Interviewer: The target is a CENP-V/GFA domain-containing protein from Gammaproteobacteria.

Target sequence: MEHEIQGSCLCGKVKCAVKGPFTRFYQCHCDRCQKKTGSAFASLIFTTPDKIRWVSGENNIKRFDLPKAVRFSNVFCTDCGSQVPYLSRDGSMLCIPAGFLDGDPKIVPQANIFWEEKFPWYEAGQDAVKYQQYPE

Starting minibinder: YLQRIIELAREVAREGDKEDVHYFGFMLDMFVIGLEETIREKGTLSRSDFEETFNRFVNSAQIHIERIKKAKAAEAQ

The two are predicted to dock like this:
């Protein structure tokens, strides 16, 4: 049986169902992924374009294609700004921000890509002390 | 089929940067995933199913190459 997982933006207006199983999950450290997430990396699942069904809110999405980039897109809910799944500009792949998914995709990140562009503070942060909530 | 993939890869490498080449690798991954899903759904992979998936890959690769060339031409101006 195919695995189907729900996903939603923060405000709930954009909702999707995506079909697994998933076999490609990367942490992308490129500059553009850093800027669109405001984070050290983007957690991205890649699969074929036919694996998504838009449940609601497809008309509440903004797509920004960086004019100078061949393969960069920033796609988000216009109300809350949350990043949502998108099809690549050439139509070859579906890109799913892992944080959009409301359940377990049953795959873990397989690699860090564009590692040469990582922030110098990223690795040190991985070793930092862990608090259950706010630091004490 | 392999010969065609090699020709496309060489063109990407000639015209593009390392990010463009890595992206081509992702396109190959999607092609392979498409074949795997067909086998999972149908239990077999007919020649026509393979060719359909392959042609979609070729079309996408050509779009990718054209976008690389357009970006390169714009930089030359």
């Amino acid at each position: 049986m195919e695995h189907e997982i729900q996903g939603s933006c923060l405000c709930g207006k954009v909702k999707c169902a995506v079909k697994g199983p998933f076999t490609r999950f990367y942490q992308c450290h490129c500059d553009r992924c850093q800027k669109k997430t405001g984070s050290a990396f983007a957690s991205l699942i890649f699969t074929t374009p036919d694996k998504i069904r838009w449940v609601s809110g497809e008309n509440n999405i903004k797509r920004f294609d960086l004019p100078k980039a061949v393969r960069f897109s920033n796609v988000f809910c216009t109300d809350c700004g949350s990043q949502v799944p998108y099809l690549s500009r050439d139509g070859s792949m579906l890109c799913i921000p892992a944080g959009f998914l409301d359940g377990d995709p049953k795959i873990v990140p397989q690699a860090n890509i564009f590692w040469e562009e990582k922030f110098p503070w990223y690795e040190a942060g991985q070793d930092a002390v862990k608090y259950q909530q706010y630091p004490e | 089929y392999l010969q065609r993939i090699i020709e496309l890869a060489r063109e990407v490498a000639r015209e593009g940067d390392k990010e463009d080449v890595h992206y081509f690798g992702f396109m190959l991954d999607m092609f392979v995933i498409g074949l795997e899903e067909t086998i999972r759904e149908k239990g077999t992979l007919s020649r026509s199913d393979f060719e359909e998936t392959f042609n979609r890959f070729v079309n996408s690769a050509q779009i990718h190459i054209e976008r690389i060339k357009k970006a390169k031409a714009a930089e030359a101006q």

Designer: All structures and binding outcomes here are computed predictions, not measurements.

Interviewer: Imagine the starting binder with only D29E changed. How does its affinity compare?

Designer: It is predicted to be lower. The binder's D29, on helix 2, forms a salt bridge with target R24. Glutamate keeps the charge, yet the mutant has no reliable placement, which suggests that side-chain length matters too.

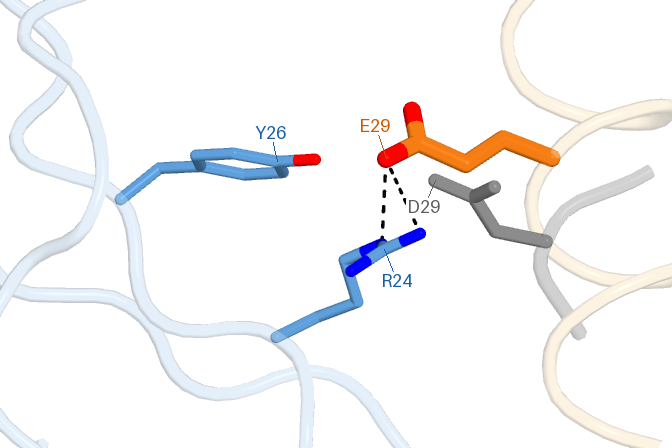
D29E near target R24 and Y26, with the old side chain gray, the new one orange and target residues blue. Dashes in these pictures mark polar contacts in a single prediction; only those that persist from model to model count as bonds in the text.

Interviewer: Would Y23Q leave binding unaffected?

Designer: No, predicted binding drops. Y23, on helix 2, lies against target R71, D90 and M93 and hydrogen-bonds to D90. The mutant's position is uncertain, but glutamine probably cannot replace the ring's broad surface.

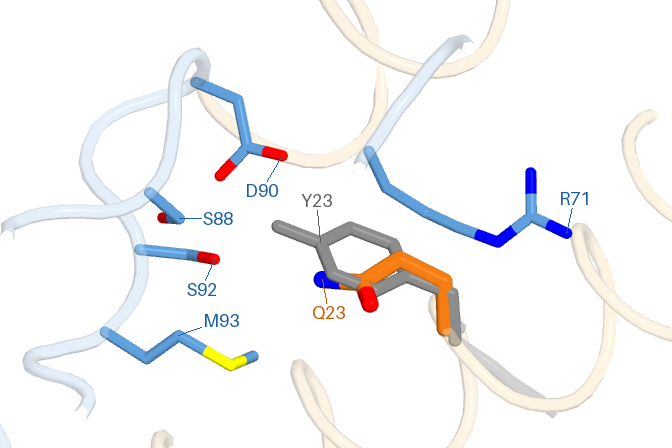
Y23Q overlaid on the earlier pose, near target R71, D90 and M93.

Interviewer: Sum up what E75R does to binding.

Designer: Predicted binding is greatly enhanced, making this the best design so far. Neither side chain at this helix 3 position holds a steady contact. Elsewhere, binder H64 now meets target R71, and binder R67 hydrogen-bonds to the target backbone at P67 and A69, so the benefit may be indirect.

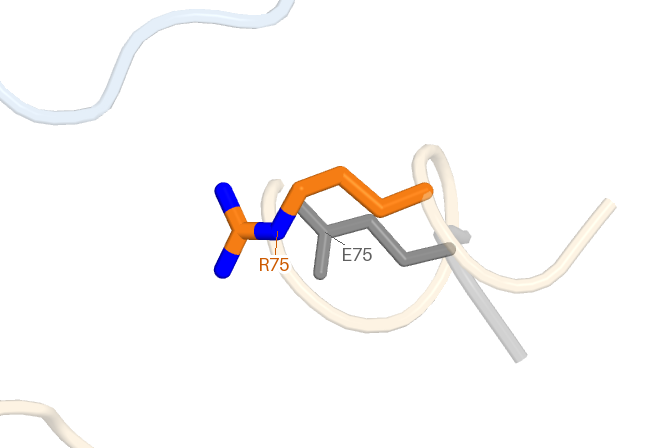
E75R, with no target residue close enough to draw.

Interviewer: With E75R carried forward, can S60N out-bind that design?

Designer: No, it is predicted to fall far short. S60, on helix 3, hydrogen-bonds to the backbone of target D90 and nestles against D90 and S92. The mutant finds no dependable fit, perhaps because asparagine is too large beside that loop.

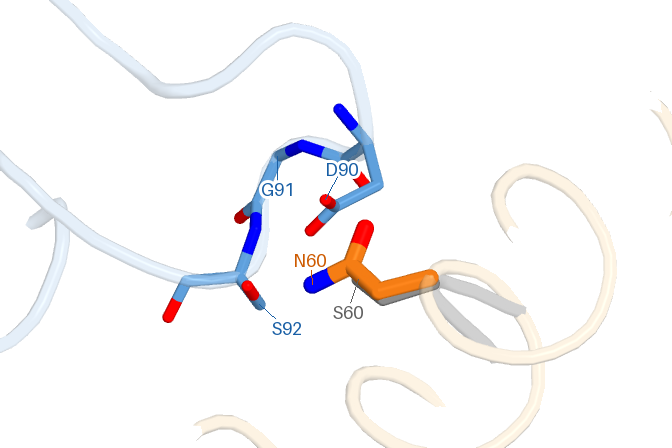
S60N overlaid on the earlier pose, near target D90, G91 and S92.

Interviewer: Suppose the only new mutation is E37F. How does affinity compare?

Designer: Modelled affinity is much lower. E37, on helix 2, forms a salt bridge with target K51, though it also sits near the like-charged target E2. The mutant cannot be placed reliably, and a bulky nonpolar ring plausibly suits this polar patch poorly.

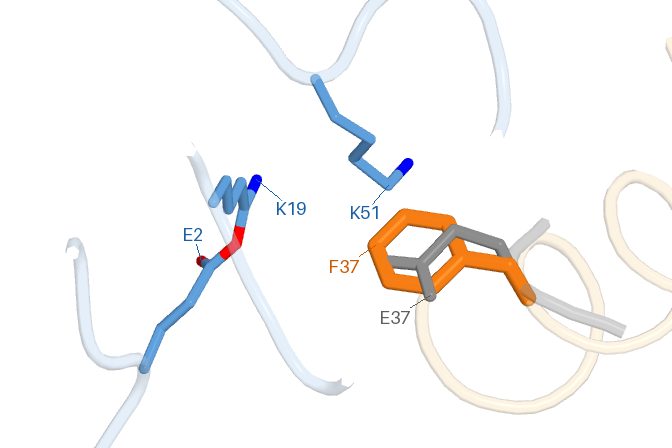
E37F overlaid on the earlier pose, near target E2, K19 and K51.

Interviewer: Is binding indifferent to I63M?

Designer: No, it is expected to drop sharply. I63, on helix 3, rests against target D90. With methionine the complex is uncertain, so a compact, branched side chain may support that loop better than a long, flexible one.

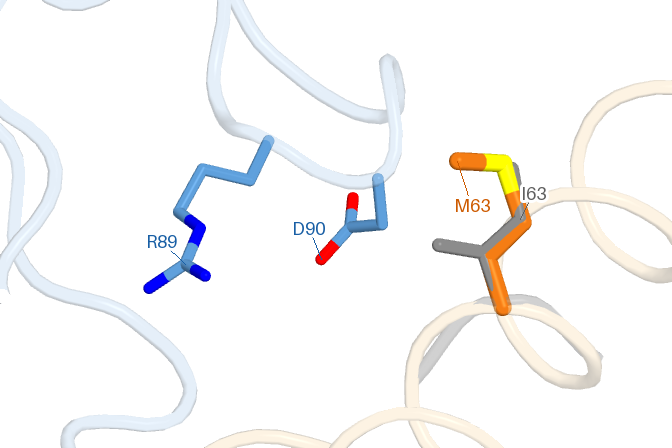
I63M near target R89 and D90.

Interviewer: What is the consequence of S60P?

Designer: Greatly reduced binding is predicted, with no clear docking. Proline lacks the hydroxyl that serine offers the backbone of target D90, and it can distort a helix. Together with S60N, this suggests a need for a small hydrogen-bonding side chain.

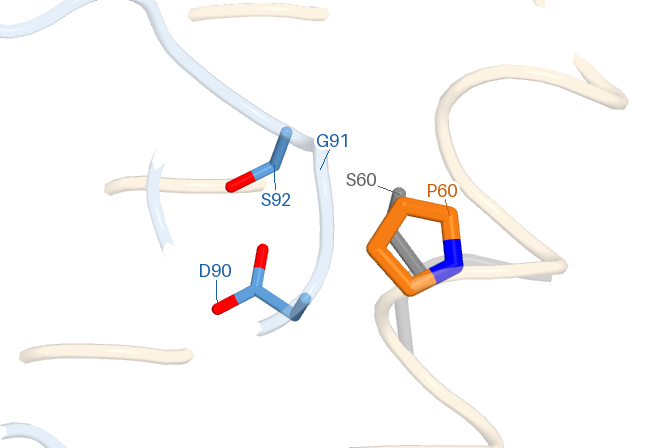
S60P overlaid on the earlier pose, near target D90, G91 and S92.

Interviewer: Can M30Y beat the best design so far?

Designer: No, its computed binding falls far short. M30, on helix 2, fits against target F46, T47 and M93, a largely hydrophobic patch. The mutant's placement is unresolved, but a rigid ring with a polar tip probably cannot mould itself there as methionine does.

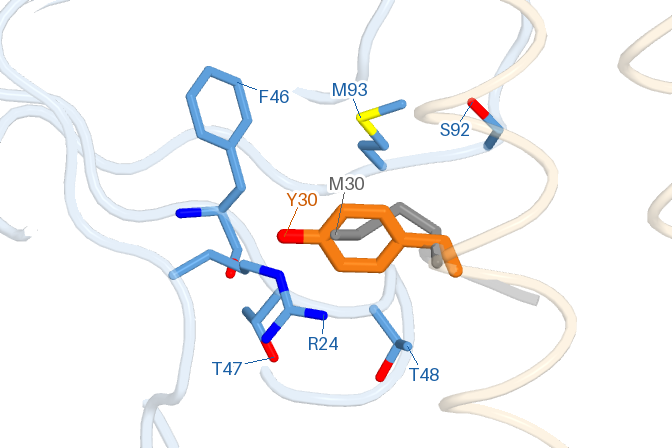
M30Y near target F46, T47 and M93.

Interviewer: Picture F26I as the only difference. Where does affinity land?

Designer: Far lower, in the prediction. The binder's F26, on helix 2, contacts target Y26, F46 and M93. Isoleucine is also hydrophobic but yields no convincing complex, suggesting that the ring's reach and flat shape matter.

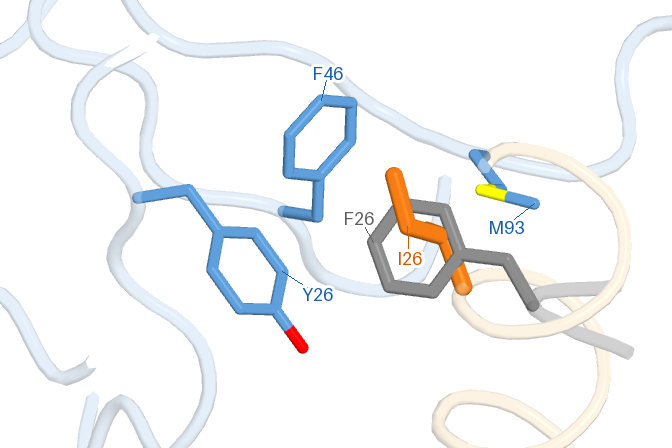
F26I near target Y26, F46 and M93.

Interviewer: Is it true that E19D leaves binding as it is?

Designer: No, predicted binding falls steeply. E19, on helix 2, forms salt bridges with target R32 and R71 and leans on F114. The mutant has no settled position, possibly because aspartate, one carbon shorter, cannot reach those partners.

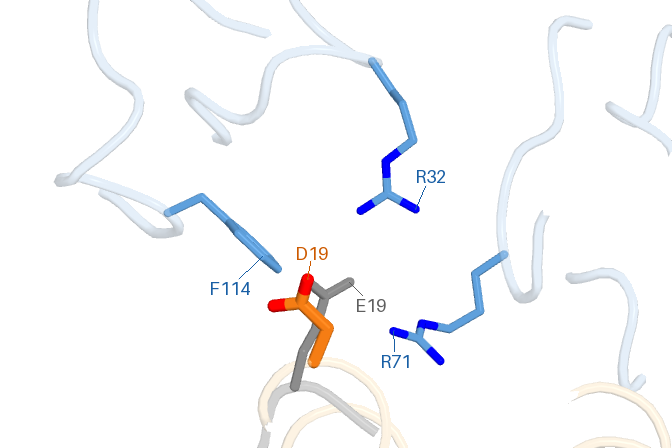
E19D overlaid on the earlier pose, near target R32, R71 and F114.

Interviewer: How would you summarise D20R?

Designer: Much weaker modelled binding. D20, on helix 2, forms another salt bridge with target R71. No reliable arrangement emerges for the mutant, but reversing the charge would likely turn attraction into repulsion.

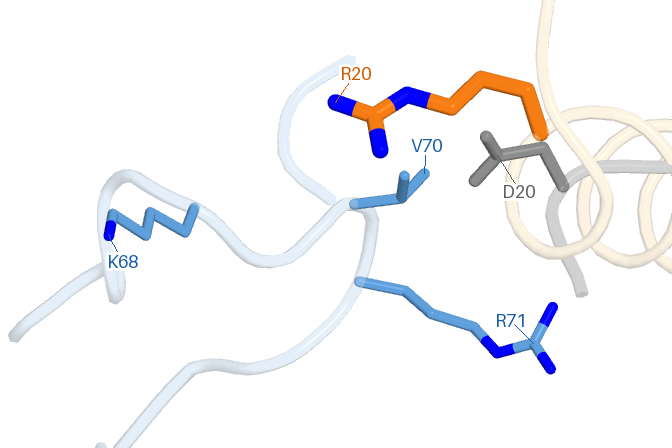
D20R near target K68, V70 and R71.

Interviewer: Can Y23N out-bind the best design so far?

Designer: No, it is predicted to trail badly, with no trustworthy fit. Like glutamine, asparagine can form hydrogen bonds, but it presumably cannot span target R71, D90 and M93 as tyrosine does.

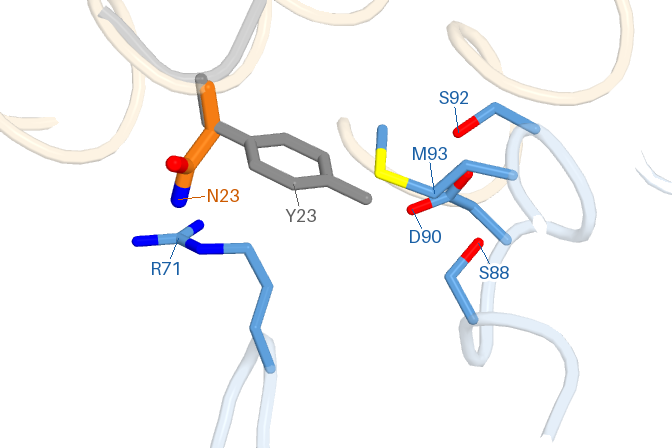
Y23N overlaid on the earlier pose, near target R71, D90 and M93.

Interviewer: Imagine D29Y instead. How does affinity compare?

Designer: Expected affinity is much lower. Tyrosine cannot make the salt bridge to target R24, and the mutant's docking is uncertain. Taken with D29E, this suggests that both charge and short reach count.

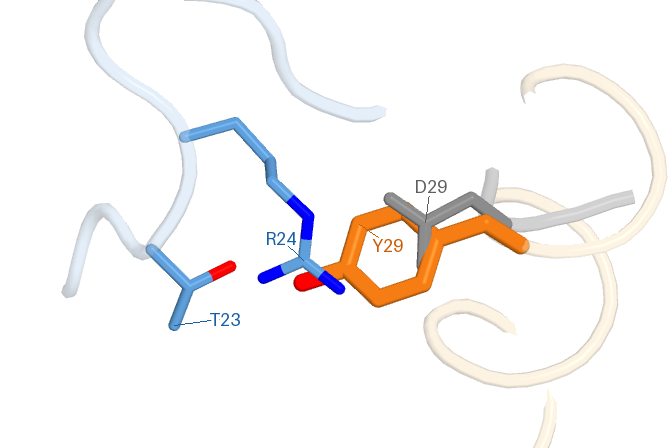
D29Y overlaid on the earlier pose, near target T23 and R24.

Interviewer: Would E37N leave binding unchanged?

Designer: No, predicted binding rises, and this becomes the best design so far. N37 gives up the salt bridge but still touches target K51, hydrogen-bonds to target T48 and removes a negative charge near target E2. Binder H64 loses its contact with target R71. Unlike phenylalanine, a small polar side chain apparently repays the lost charge pair.

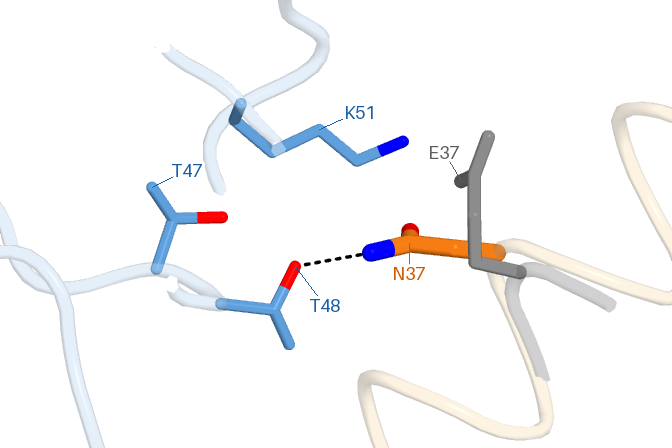
E37N near target T47, T48 and K51.

Interviewer: With E75R and E37N in place, what is the effect of A74L?

Designer: Computed binding is enhanced, so this mutation is kept too. A74, on helix 3, has no lasting contact, whereas leucine reaches target P67 and K68. That added packing seems to outweigh binder E41 now lying near the like-charged target D50.

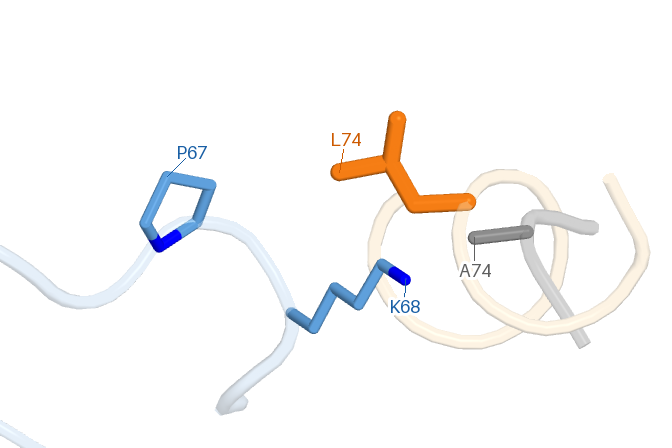
A74L near target P67 and K68.

Interviewer: Can F26Y improve on that design?

Designer: No, its predicted binding falls short. Phenylalanine sits against target Y26, F46 and M93, while the new tyrosine only grazes target Y26, M93 and I113. Binder E19 also loses its packing against target R71 and lies near the like-charged target E117. The hydroxyl probably disturbs a close hydrophobic fit.

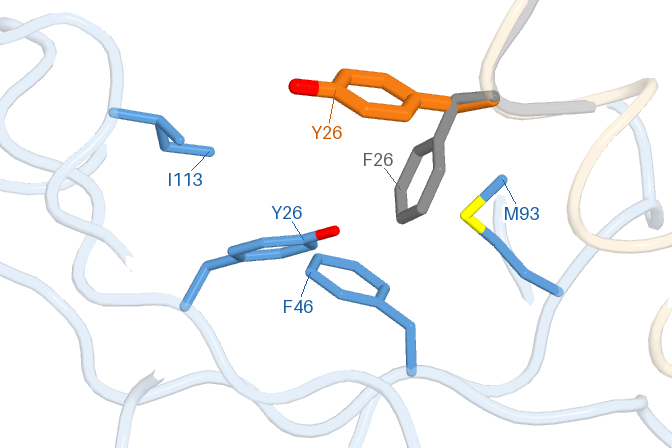
F26Y near target Y26, F46, M93 and I113.

Interviewer: Suppose only H22Q differs from the best design so far. What happens to affinity?

Designer: It is predicted to stay about the same, so H22 remains. Neither side chain at this helix 2 position steadily engages the target, which may explain the tie.

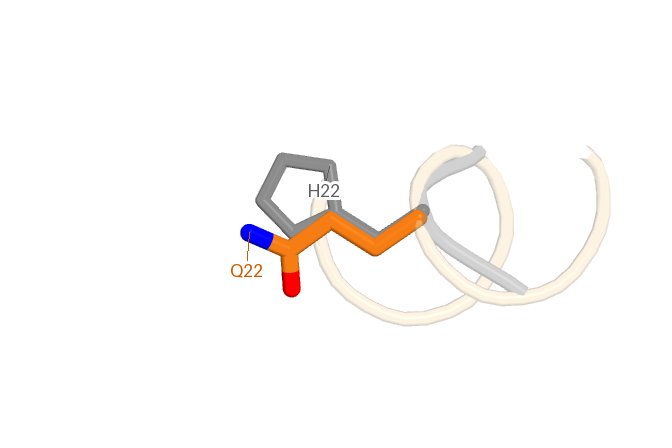
H22Q, with no target residue close enough to draw.

Interviewer: Which design ranks highest overall?

Designer: The one combining E37N, A74L and E75R. Its interface is confidently modelled, and its predicted binding is far better than the starting design's.

Its sequence: YLQRIIELAREVAREGDKEDVHYFGFMLDMFVIGLENTIREKGTLSRSDFEETFNRFVNSAQIHIERIKKAKALRAQ

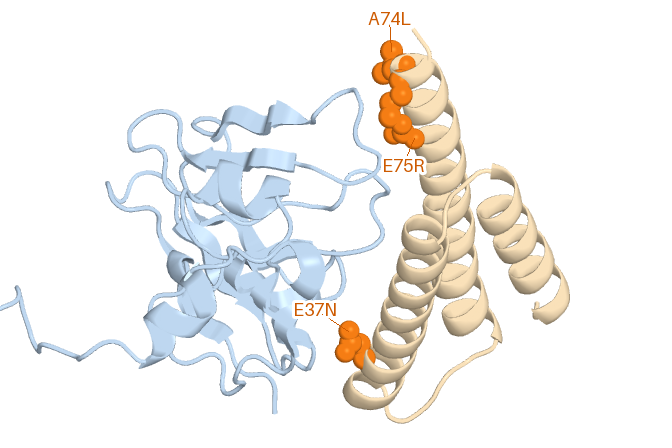
The final complex, with the target pale blue, the binder pale orange and the side chains changed by E37N, A74L and E75R as orange spheres.

Interviewer: What does this target want from a binder?

Designer: On helix 2, the predictions favor a closely fitted hydrophobic centre, with F26 and M30 against target F46 and M93, and Y23 spanning target R71, D90 and M93. Acidic residues flank it, with E19 and D20 pairing with target R71, and D29 with target R24. At position 37, they favor a small neutral amide that hydrogen-bonds to target T48.

On helix 3, they favor small, polar S60 and branched I63 beside target D90. Further along, R67, L74 and R75 engage the target loop around P67 and K68, with R75 hydrogen-bonding to the backbone of K68 in the final model.

The predictions argue against resizing the acids at 19 and 29, reversing the charge at 20, replacing the rings at 23 and 26, adding rings at 29, 30 or 37, putting asparagine or proline at 60, or using methionine at 63. At these contacts, even chemically similar replacements can lower predicted binding.